A minibinder against NADH-quinone oxidoreductase

A methionine on one of the target's loops stands out at this site, because both the strands and the helix of the starting binder rest against it. Around it lie leucines, tryptophans, an acidic loop and the end of the chain. The target is NADH-quinone oxidoreductase, or possibly one domain of it, from a candidate division Zixibacteria bacterium. The binder has 64 residues, forming four strands and a helix. Nothing here is measured at the bench: all structures and changes in binding are computed.

Target sequence: MQNEQLVSQLVEKFGAQAEKVELNPAQPALVVDKSILVEFLKQIKEDENFKIDYLSCISAVDYLENGMEMNYHLCSIELRYKLTVKVKLDREKPEVPTIREIHPGADWHEREAWELFGIDIKGHPNLKTLLLPEDWKDGWPMRRDWEGNDDFVKMPEF

Starting binder sequence: MKVELLKSVKLRENIYLQVYLIEDDGVYYIAKERVNVKEDKIDYMHISRADEEVVEYYIEVYRR

Predicted complex (target, then binder):
């Protein structure tokens, strides 16, 4: 209920900037164009009615011919809202601006999205590999059509 | 706690990137680690909590 009201209020306020709303009561989501992403995130963080001030994670998705998508999983610590902001990307030139000035916790998630999916994070000051070797040249291993998969399995002991 | 290997990528001889789905008391996590199998150690690991949408994507795309 409260999350449905959040999405409705965001669409009402930002309708021209928020292209489409995907209503899911358990996982409210909003599609935002990459060109307004940073300003949108700043406004919903600073607006007293929303206070969307915490980034819990970023996930990238590869839909092959249907493009790619960056998913910013956010919440308001005080108001207890949850919101996913989705940005649709051209798979042939997947680019999105860095959001690190709004959400510093994004820095590492953005580097992972870049190194594993090949999503160009425009304006990121230190776009270097975390998991992959520094001299990696074999493409983007988490893309859905990447062909280098290996059957090695070493299960961690947790 | 349940651990499922979703994806393994050979980065170089004896070095692998491995991606896991972890479930512990109904909470899901995605773990990514760089593993050195010759030295039997984990060089690097990042674990993040995953909501249902993220879990469904990783299962659909990567589950072996």

Each mutant is made from, and compared with, the working design, meaning the best so far, initially the starting binder. Replacements always refer to the binder.

The first mutant combines L17R, Y44V and E53Q, and predicted binding is far weaker. In the working design, Leu17 and Tyr44 both lie against the target's Leu131, Tyr44 also meets its Trp108, and Glu53 pairs with its Lys86. The mutant has no reliable placement. Adding charge and removing bulk at a hydrophobic patch could explain this, though the lost salt bridge may also matter.

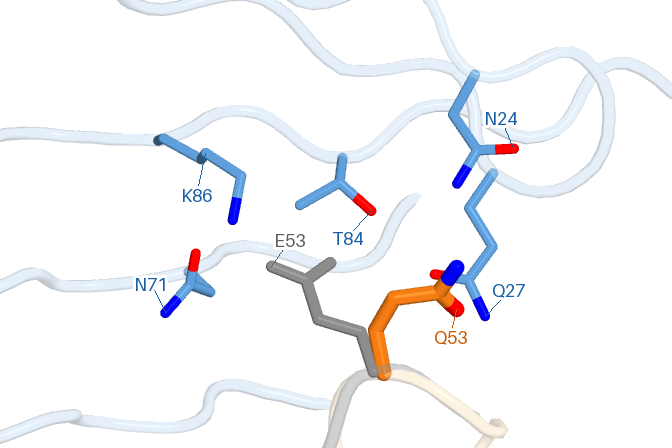
E53Q, laid onto the earlier pose near target Asn24, Gln27 and Lys86, with the old side chain gray, the new one orange and target residues blue. Each close-up shows one of several predicted models, with close polar atoms joined by dashes; the text goes by what most predictions agree on, which may be fewer bonds.

With M1W, Q18Y and Y57M, predicted binding is weaker and the binder shifts. Trp1 does not keep Met1's contact with target Phe158, and Tyr18 gives up Gln18's hold on target Phe152 and the Lys154 backbone. Met57 only grazes the surface where Tyr57 covered target Val61 and hydrogen-bonded to the Asp62 backbone. Any of these losses could contribute.

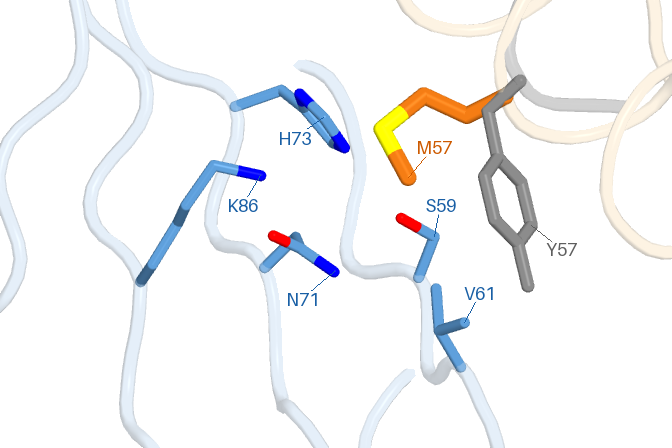
Y57M near target Ser59, Val61 and His73, with the old binder laid onto the new pose.

K7P, K10E and D51E together make predicted binding much weaker, leaving no dependable pose. Originally, Lys7 hydrogen-bonds to the backbone of target Pro141 and touches Met142, Lys10 lies against target Asp150, and Asp51 hydrogen-bonds to target His73. Proline may disrupt the first strand, and Glu10 would put an acid beside an acid.

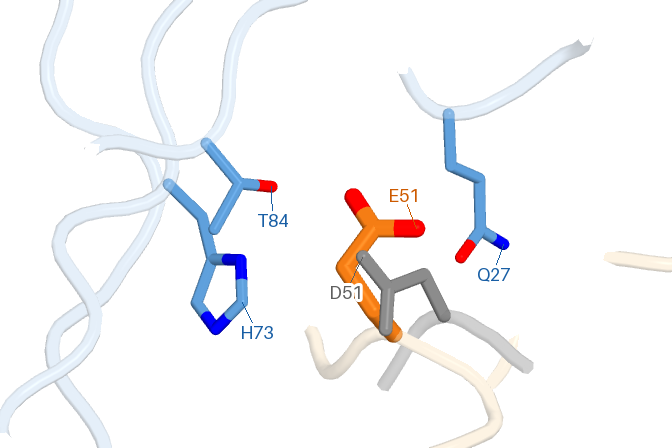
D51E beside target Gln27, His73 and Thr84.

S8E on its own gives weaker predicted binding. Ser8 hydrogen-bonds to the backbone of target Asp150 and Phe152, whereas Glu8 finds no lasting partner. The binder moves and loses its contacts with target Phe158. A longer, negative side chain is probably a poor match for this aspartate-rich loop.

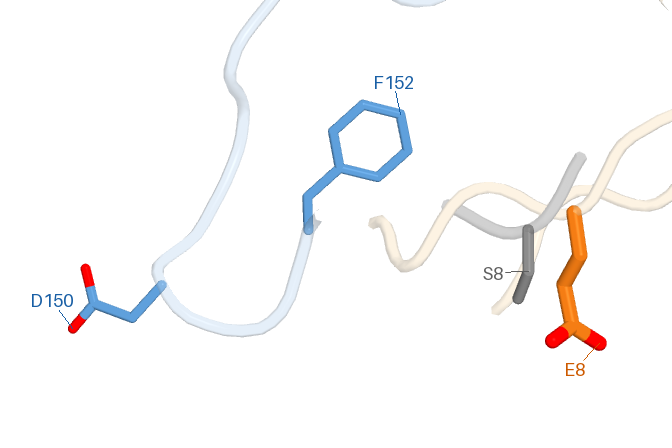
S8E beside target Asp150 and Phe152.

Predicted binding is far weaker for Y20F, K32H and Y62K. Tyr20 and Tyr62 normally hydrogen-bond to the target backbone at Lys154 and Met142, respectively. Lys32 forms a salt bridge with target Glu112 while lying along Leu116 and Leu131. The mutant removes both hydroxyls and that long cation at once, and its pose is too uncertain to show which matters most.

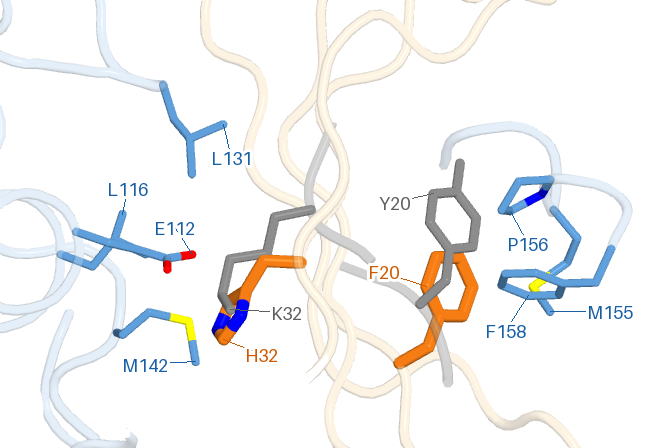
Y20F and K32H among target Glu112, Leu116, Leu131, Met155 and Pro156.

S8A leaves predicted binding about the same, and the working design is retained. Ala8 rests against target Asp150 without the hydrogen bonds seen for serine. Those bonds therefore seem dispensable, which suggests that the trouble with glutamate here is its size or charge.

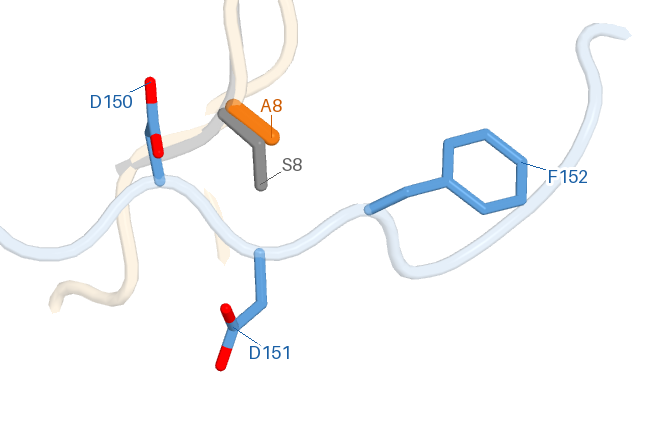
S8A beside target Asp150, Asp151 and Phe152.

For Q18E, predicted binding is weaker. Gln18 sits against target Phe152 and hydrogen-bonds to the Lys154 backbone, but Glu18 keeps neither contact and the pose changes. The two side chains are nearly the same shape, so the likely difference is chemical: an amide can donate a hydrogen bond to a backbone carbonyl, and a carboxylate cannot.

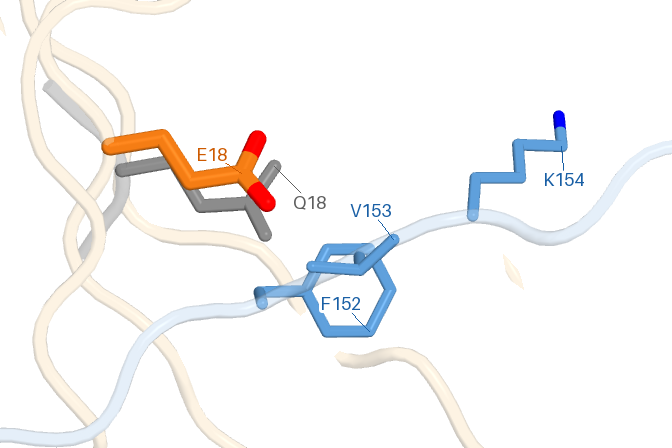
Q18E beside target Phe152, Val153 and Lys154.

The mutant carrying K32N, Y44F and Y62M has weaker predicted binding. Asn32 exchanges the salt bridge to target Glu112 for a hydrogen bond and no longer reaches Leu116. Phe44 keeps target Trp108 and Leu131 and adds Leu130. Met62 still touches target Met142 but lacks the backbone hydrogen bond. The polar losses may outweigh the added packing.

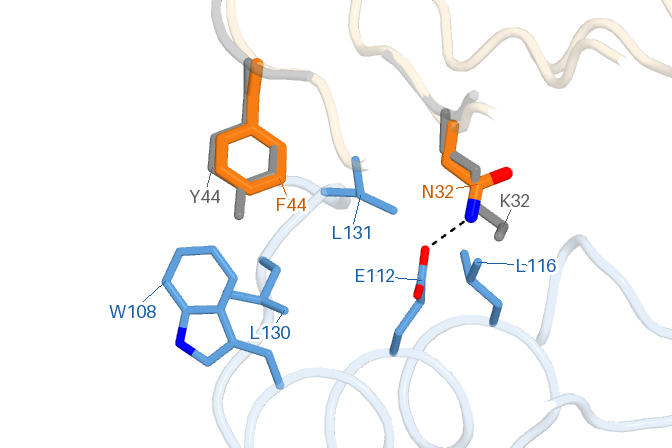
K32N and Y44F among target Trp108, Glu112, Leu116, Leu130 and Leu131.

R34W alone makes predicted binding far weaker. Arg34, on the third strand, hydrogen-bonds to the backbone of target Leu131, and with tryptophan the binder has no trustworthy pose. Although the neighbouring target side chains are hydrophobic, this spot seems to call for a flexible donor that can reach the backbone, a role a rigid indole fills poorly.

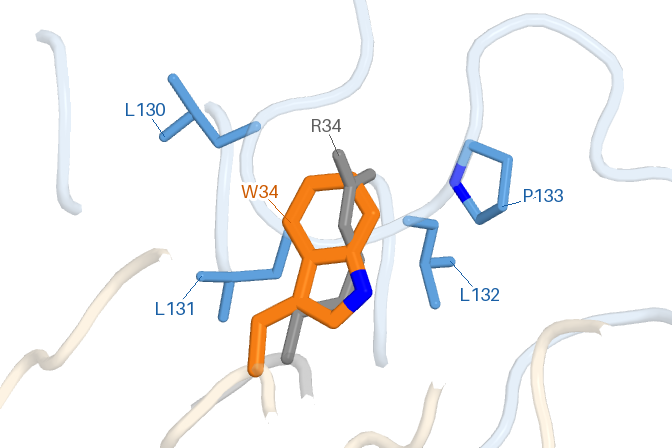
R34W beside target Leu130, Leu131, Leu132 and Pro133.

With I22F, predicted binding is weaker. Ile22 leans on target Phe158, but Phe22 makes no consistent contact, despite the chance to pair aromatic rings. The binder's Tyr20 and Asp40 also lose their links to target Lys154, so the larger ring may unsettle the target's tail.

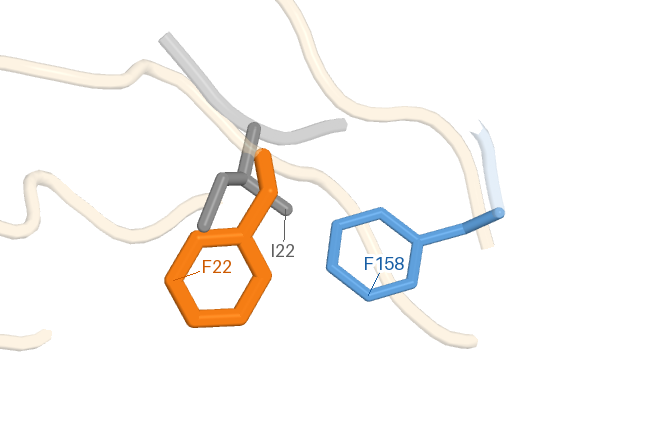
I22F beside target Phe158.

Next come E33P, E60D and Y62L, for which predicted binding is weaker. Glu33 only brushes target Leu131 and Pro156, as Glu60 does target Arg144, and their replacements lose even that. Leu62 hardly reaches target Met142, giving up both the packing and the hydrogen bond of tyrosine. That is the clearest direct loss, although proline could also strain the third strand.

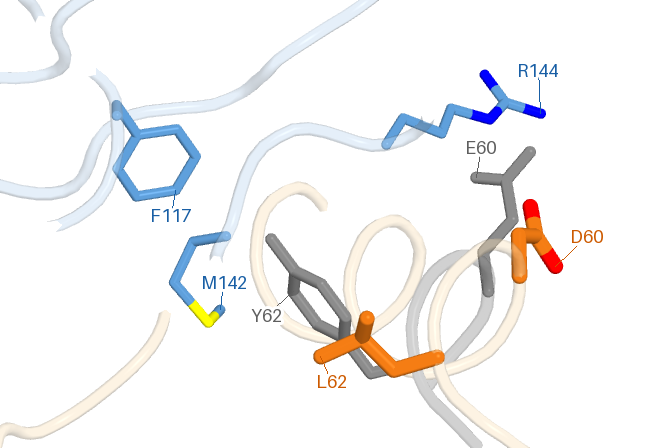
Y62L and E60D near target Phe117, Met142 and Arg144.

L5R, R49I and Y57F yield weaker predicted binding. Arg5 touches target Phe152 and Val153, where Leu5 met Val153 and Met155, bringing charge into nonpolar surroundings. Position 49 stays marginal to target Cys57. Phe57 remains on target Val61 but has no hydroxyl to offer the Asp62 backbone. The effects cannot be separated.

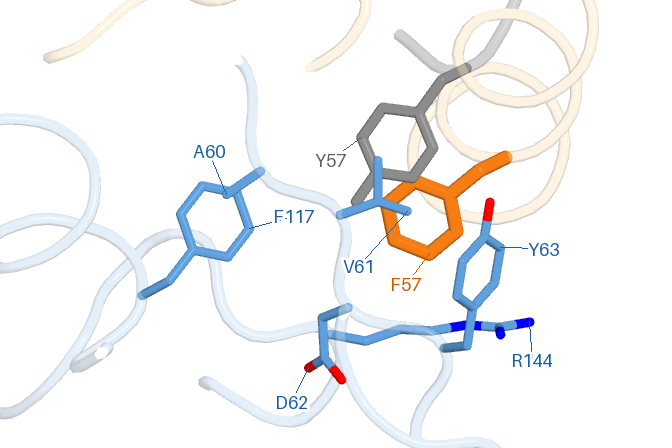
Y57F near target Val61, Asp62, Tyr63 and Arg144.

Predicted binding is weaker with Y16L, E53A and Y62P. Leu16 loses Tyr16's contacts with target Asp150 and Phe152. Ala53 removes an acid from beside target Glu69, but also the salt bridge to Lys86. Pro62 lets go of target Met142 and may distort the end of the binder's helix. Every mutant replacing Tyr62 has weaker predicted binding, though none changes it alone.

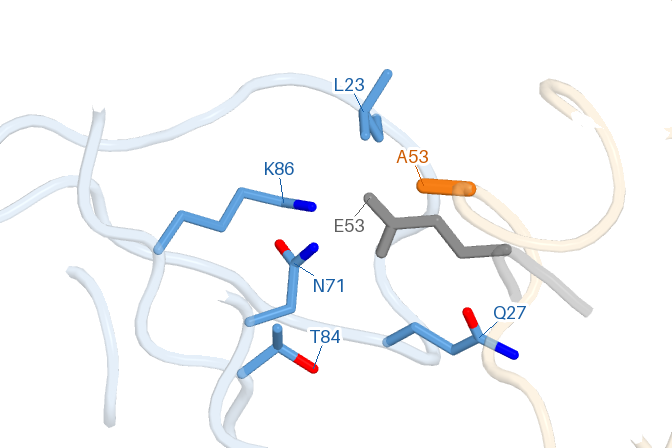
E53A near target Leu23, Gln27 and Lys86.

Combining E33A, H46I and S48N makes predicted binding stronger, and this mutant becomes the working design. Ala33 stays peripheral. Ile46 gives up histidine's hydrogen bond to target Glu112 and nestles against Trp108, Leu130 and Leu131. Asn48 reaches target Cys57, where serine had no regular partner. The binder's Ile42 also gains target Pro156, while its Tyr20 and Asp40 release target Lys154. Better hydrophobic packing is a plausible cause, but no single replacement can be credited.

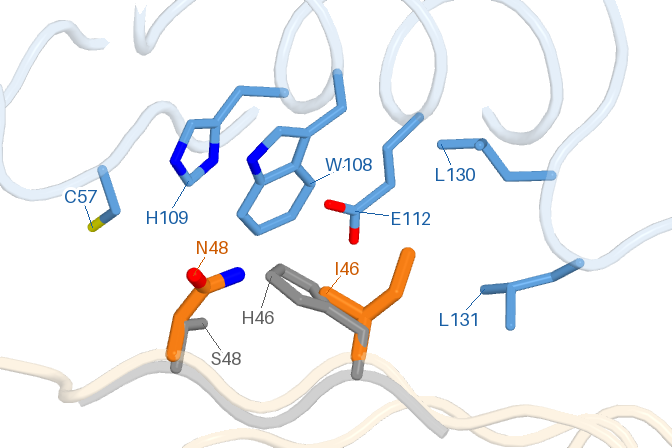
H46I and S48N among target Cys57, Trp108, Glu112, Leu130 and Leu131.

On this new background, R49K, Y58F and R64E leave predicted binding essentially unchanged and are not kept. Lys49 and Glu64 lose faint contacts with target Cys57 and Asp151, while Phe58 moves from the edge of target Met142 onto Cys57 and Ser59. The binder's Lys10 gains hydrogen bonds to target Trp146 and Gly148, but its Glu53 loses the salt bridge to target Lys86. Gains and losses may cancel.

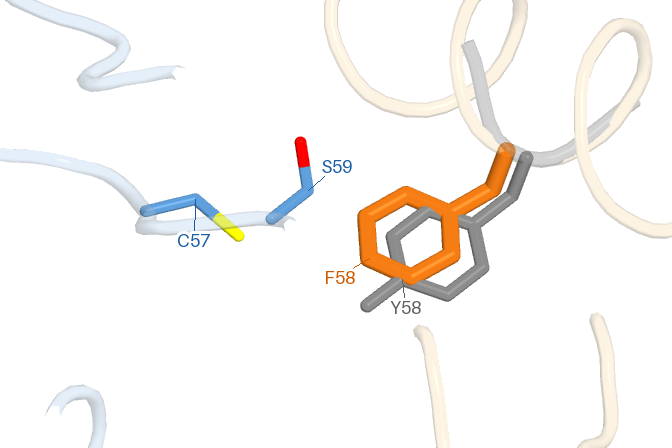
Y58F near target Cys57 and Ser59, with the old binder laid onto the new pose.

E60K gives much weaker predicted binding, with no credible pose. Glu60 has no persistent target contact in the working design, so the contacts do not explain the result. Reversing the charge might disturb the binder's own helix or its overall electrostatics.

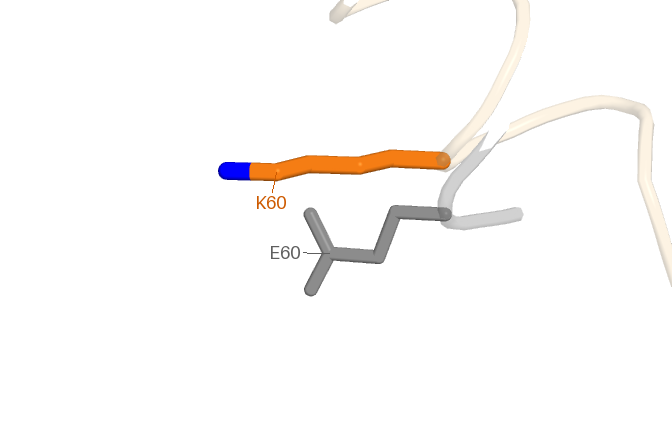
E60K, with no target residue close enough to be drawn.

For L5F, V19A and I42A, predicted binding is weaker. Phe5 settles on target Phe152, which Leu5 only skims in the working design. However, Ala19 draws back from target Met142, and Ala42 from target Pro156. Trimming these branched side chains probably leaves gaps that the new ring cannot make up for.

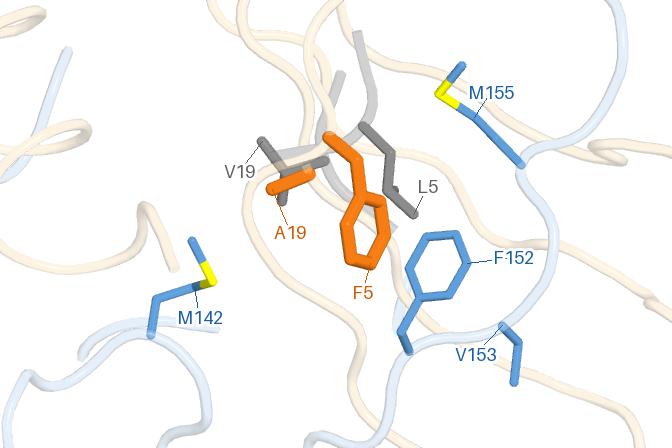
L5F and V19A near target Met142, Phe152, Val153 and Met155.

With M45L, predicted binding is far stronger, and the mutant takes over as the working design. Met45 touches target Phe158, yet Leu45 has no stable target contact, and the only gain noted is the binder's Tyr57 against target Tyr63. That hardly accounts for so large a change. Leucine may instead steady the binder's own fold.

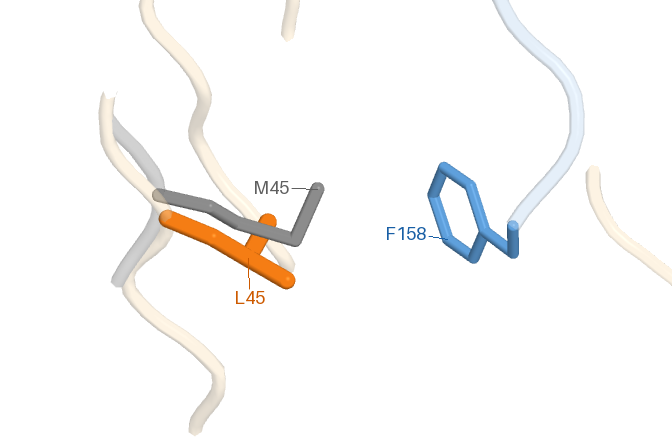
M45L near target Phe158.

V35P makes predicted binding far weaker. Val35 rests on target Pro156, whereas Pro35 only grazes target Lys154. The binder shifts, with Ser8 losing the hydrogen bonds it makes to target Asp151 in the working design, and Leu11 leaving target Pro133. Proline lacks a backbone NH and may distort the strand right beside the binder's Arg34.

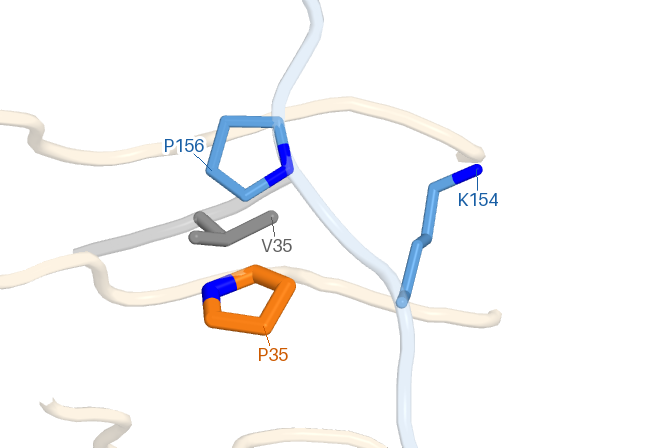
V35P near target Lys154 and Pro156.

The best design overall is the M45L mutant, which also carries E33A, H46I and S48N. Its predicted binding is far stronger than that of the starting binder, and its interface is modelled with confidence.

Final binder sequence: MKVELLKSVKLRENIYLQVYLIEDDGVYYIAKARVNVKEDKIDYLIINRADEEVVEYYIEVYRR

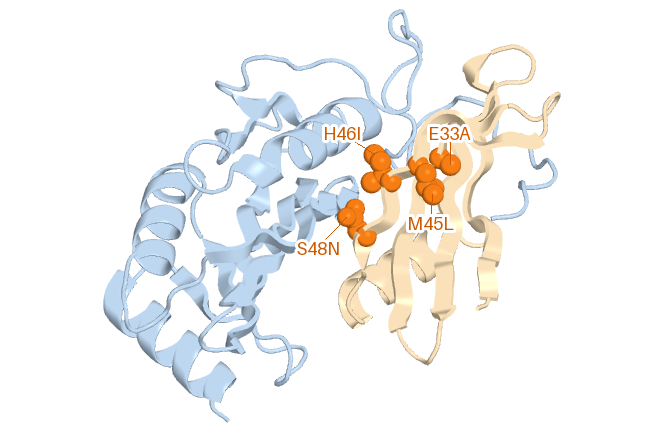
The whole final complex, with the target pale blue, the binder pale orange and side chains that differ from the start as orange spheres.

The predictions favor a binder that covers the target's hydrophobic stretch from Leu130 to Pro133, here with Leu11, Leu17, Tyr44 and Ile46. Beside these, the binder's Arg34 donates hydrogen bonds to the target backbone and its Lys32 pairs with target Glu112. The target's Met142 is covered by the binder's Val19, Tyr58 and Tyr62, and its tail by the binder's Val3, Tyr20, Val35 and Ile42. Further hydrogen bonds to the target backbone come from the binder's Gln18, Tyr57 and Tyr62.

Single replacements give the firmest guidance. They favor a small side chain at binder position 8, glutamine over glutamate at 18, isoleucine over phenylalanine at 22, arginine over tryptophan at 34, valine over proline at 35 and leucine over methionine at 45. The preferences for isoleucine at 46, asparagine at 48, lysine at 32 and tyrosines at 57 and 62 rest on combined mutants and are less certain. The predictions argue against proline in the strands, an acid facing the target's aspartate-rich loop and lysine at binder position 60. Positions 45 and 60 also show that a residue with little or no target contact can strongly affect predicted binding.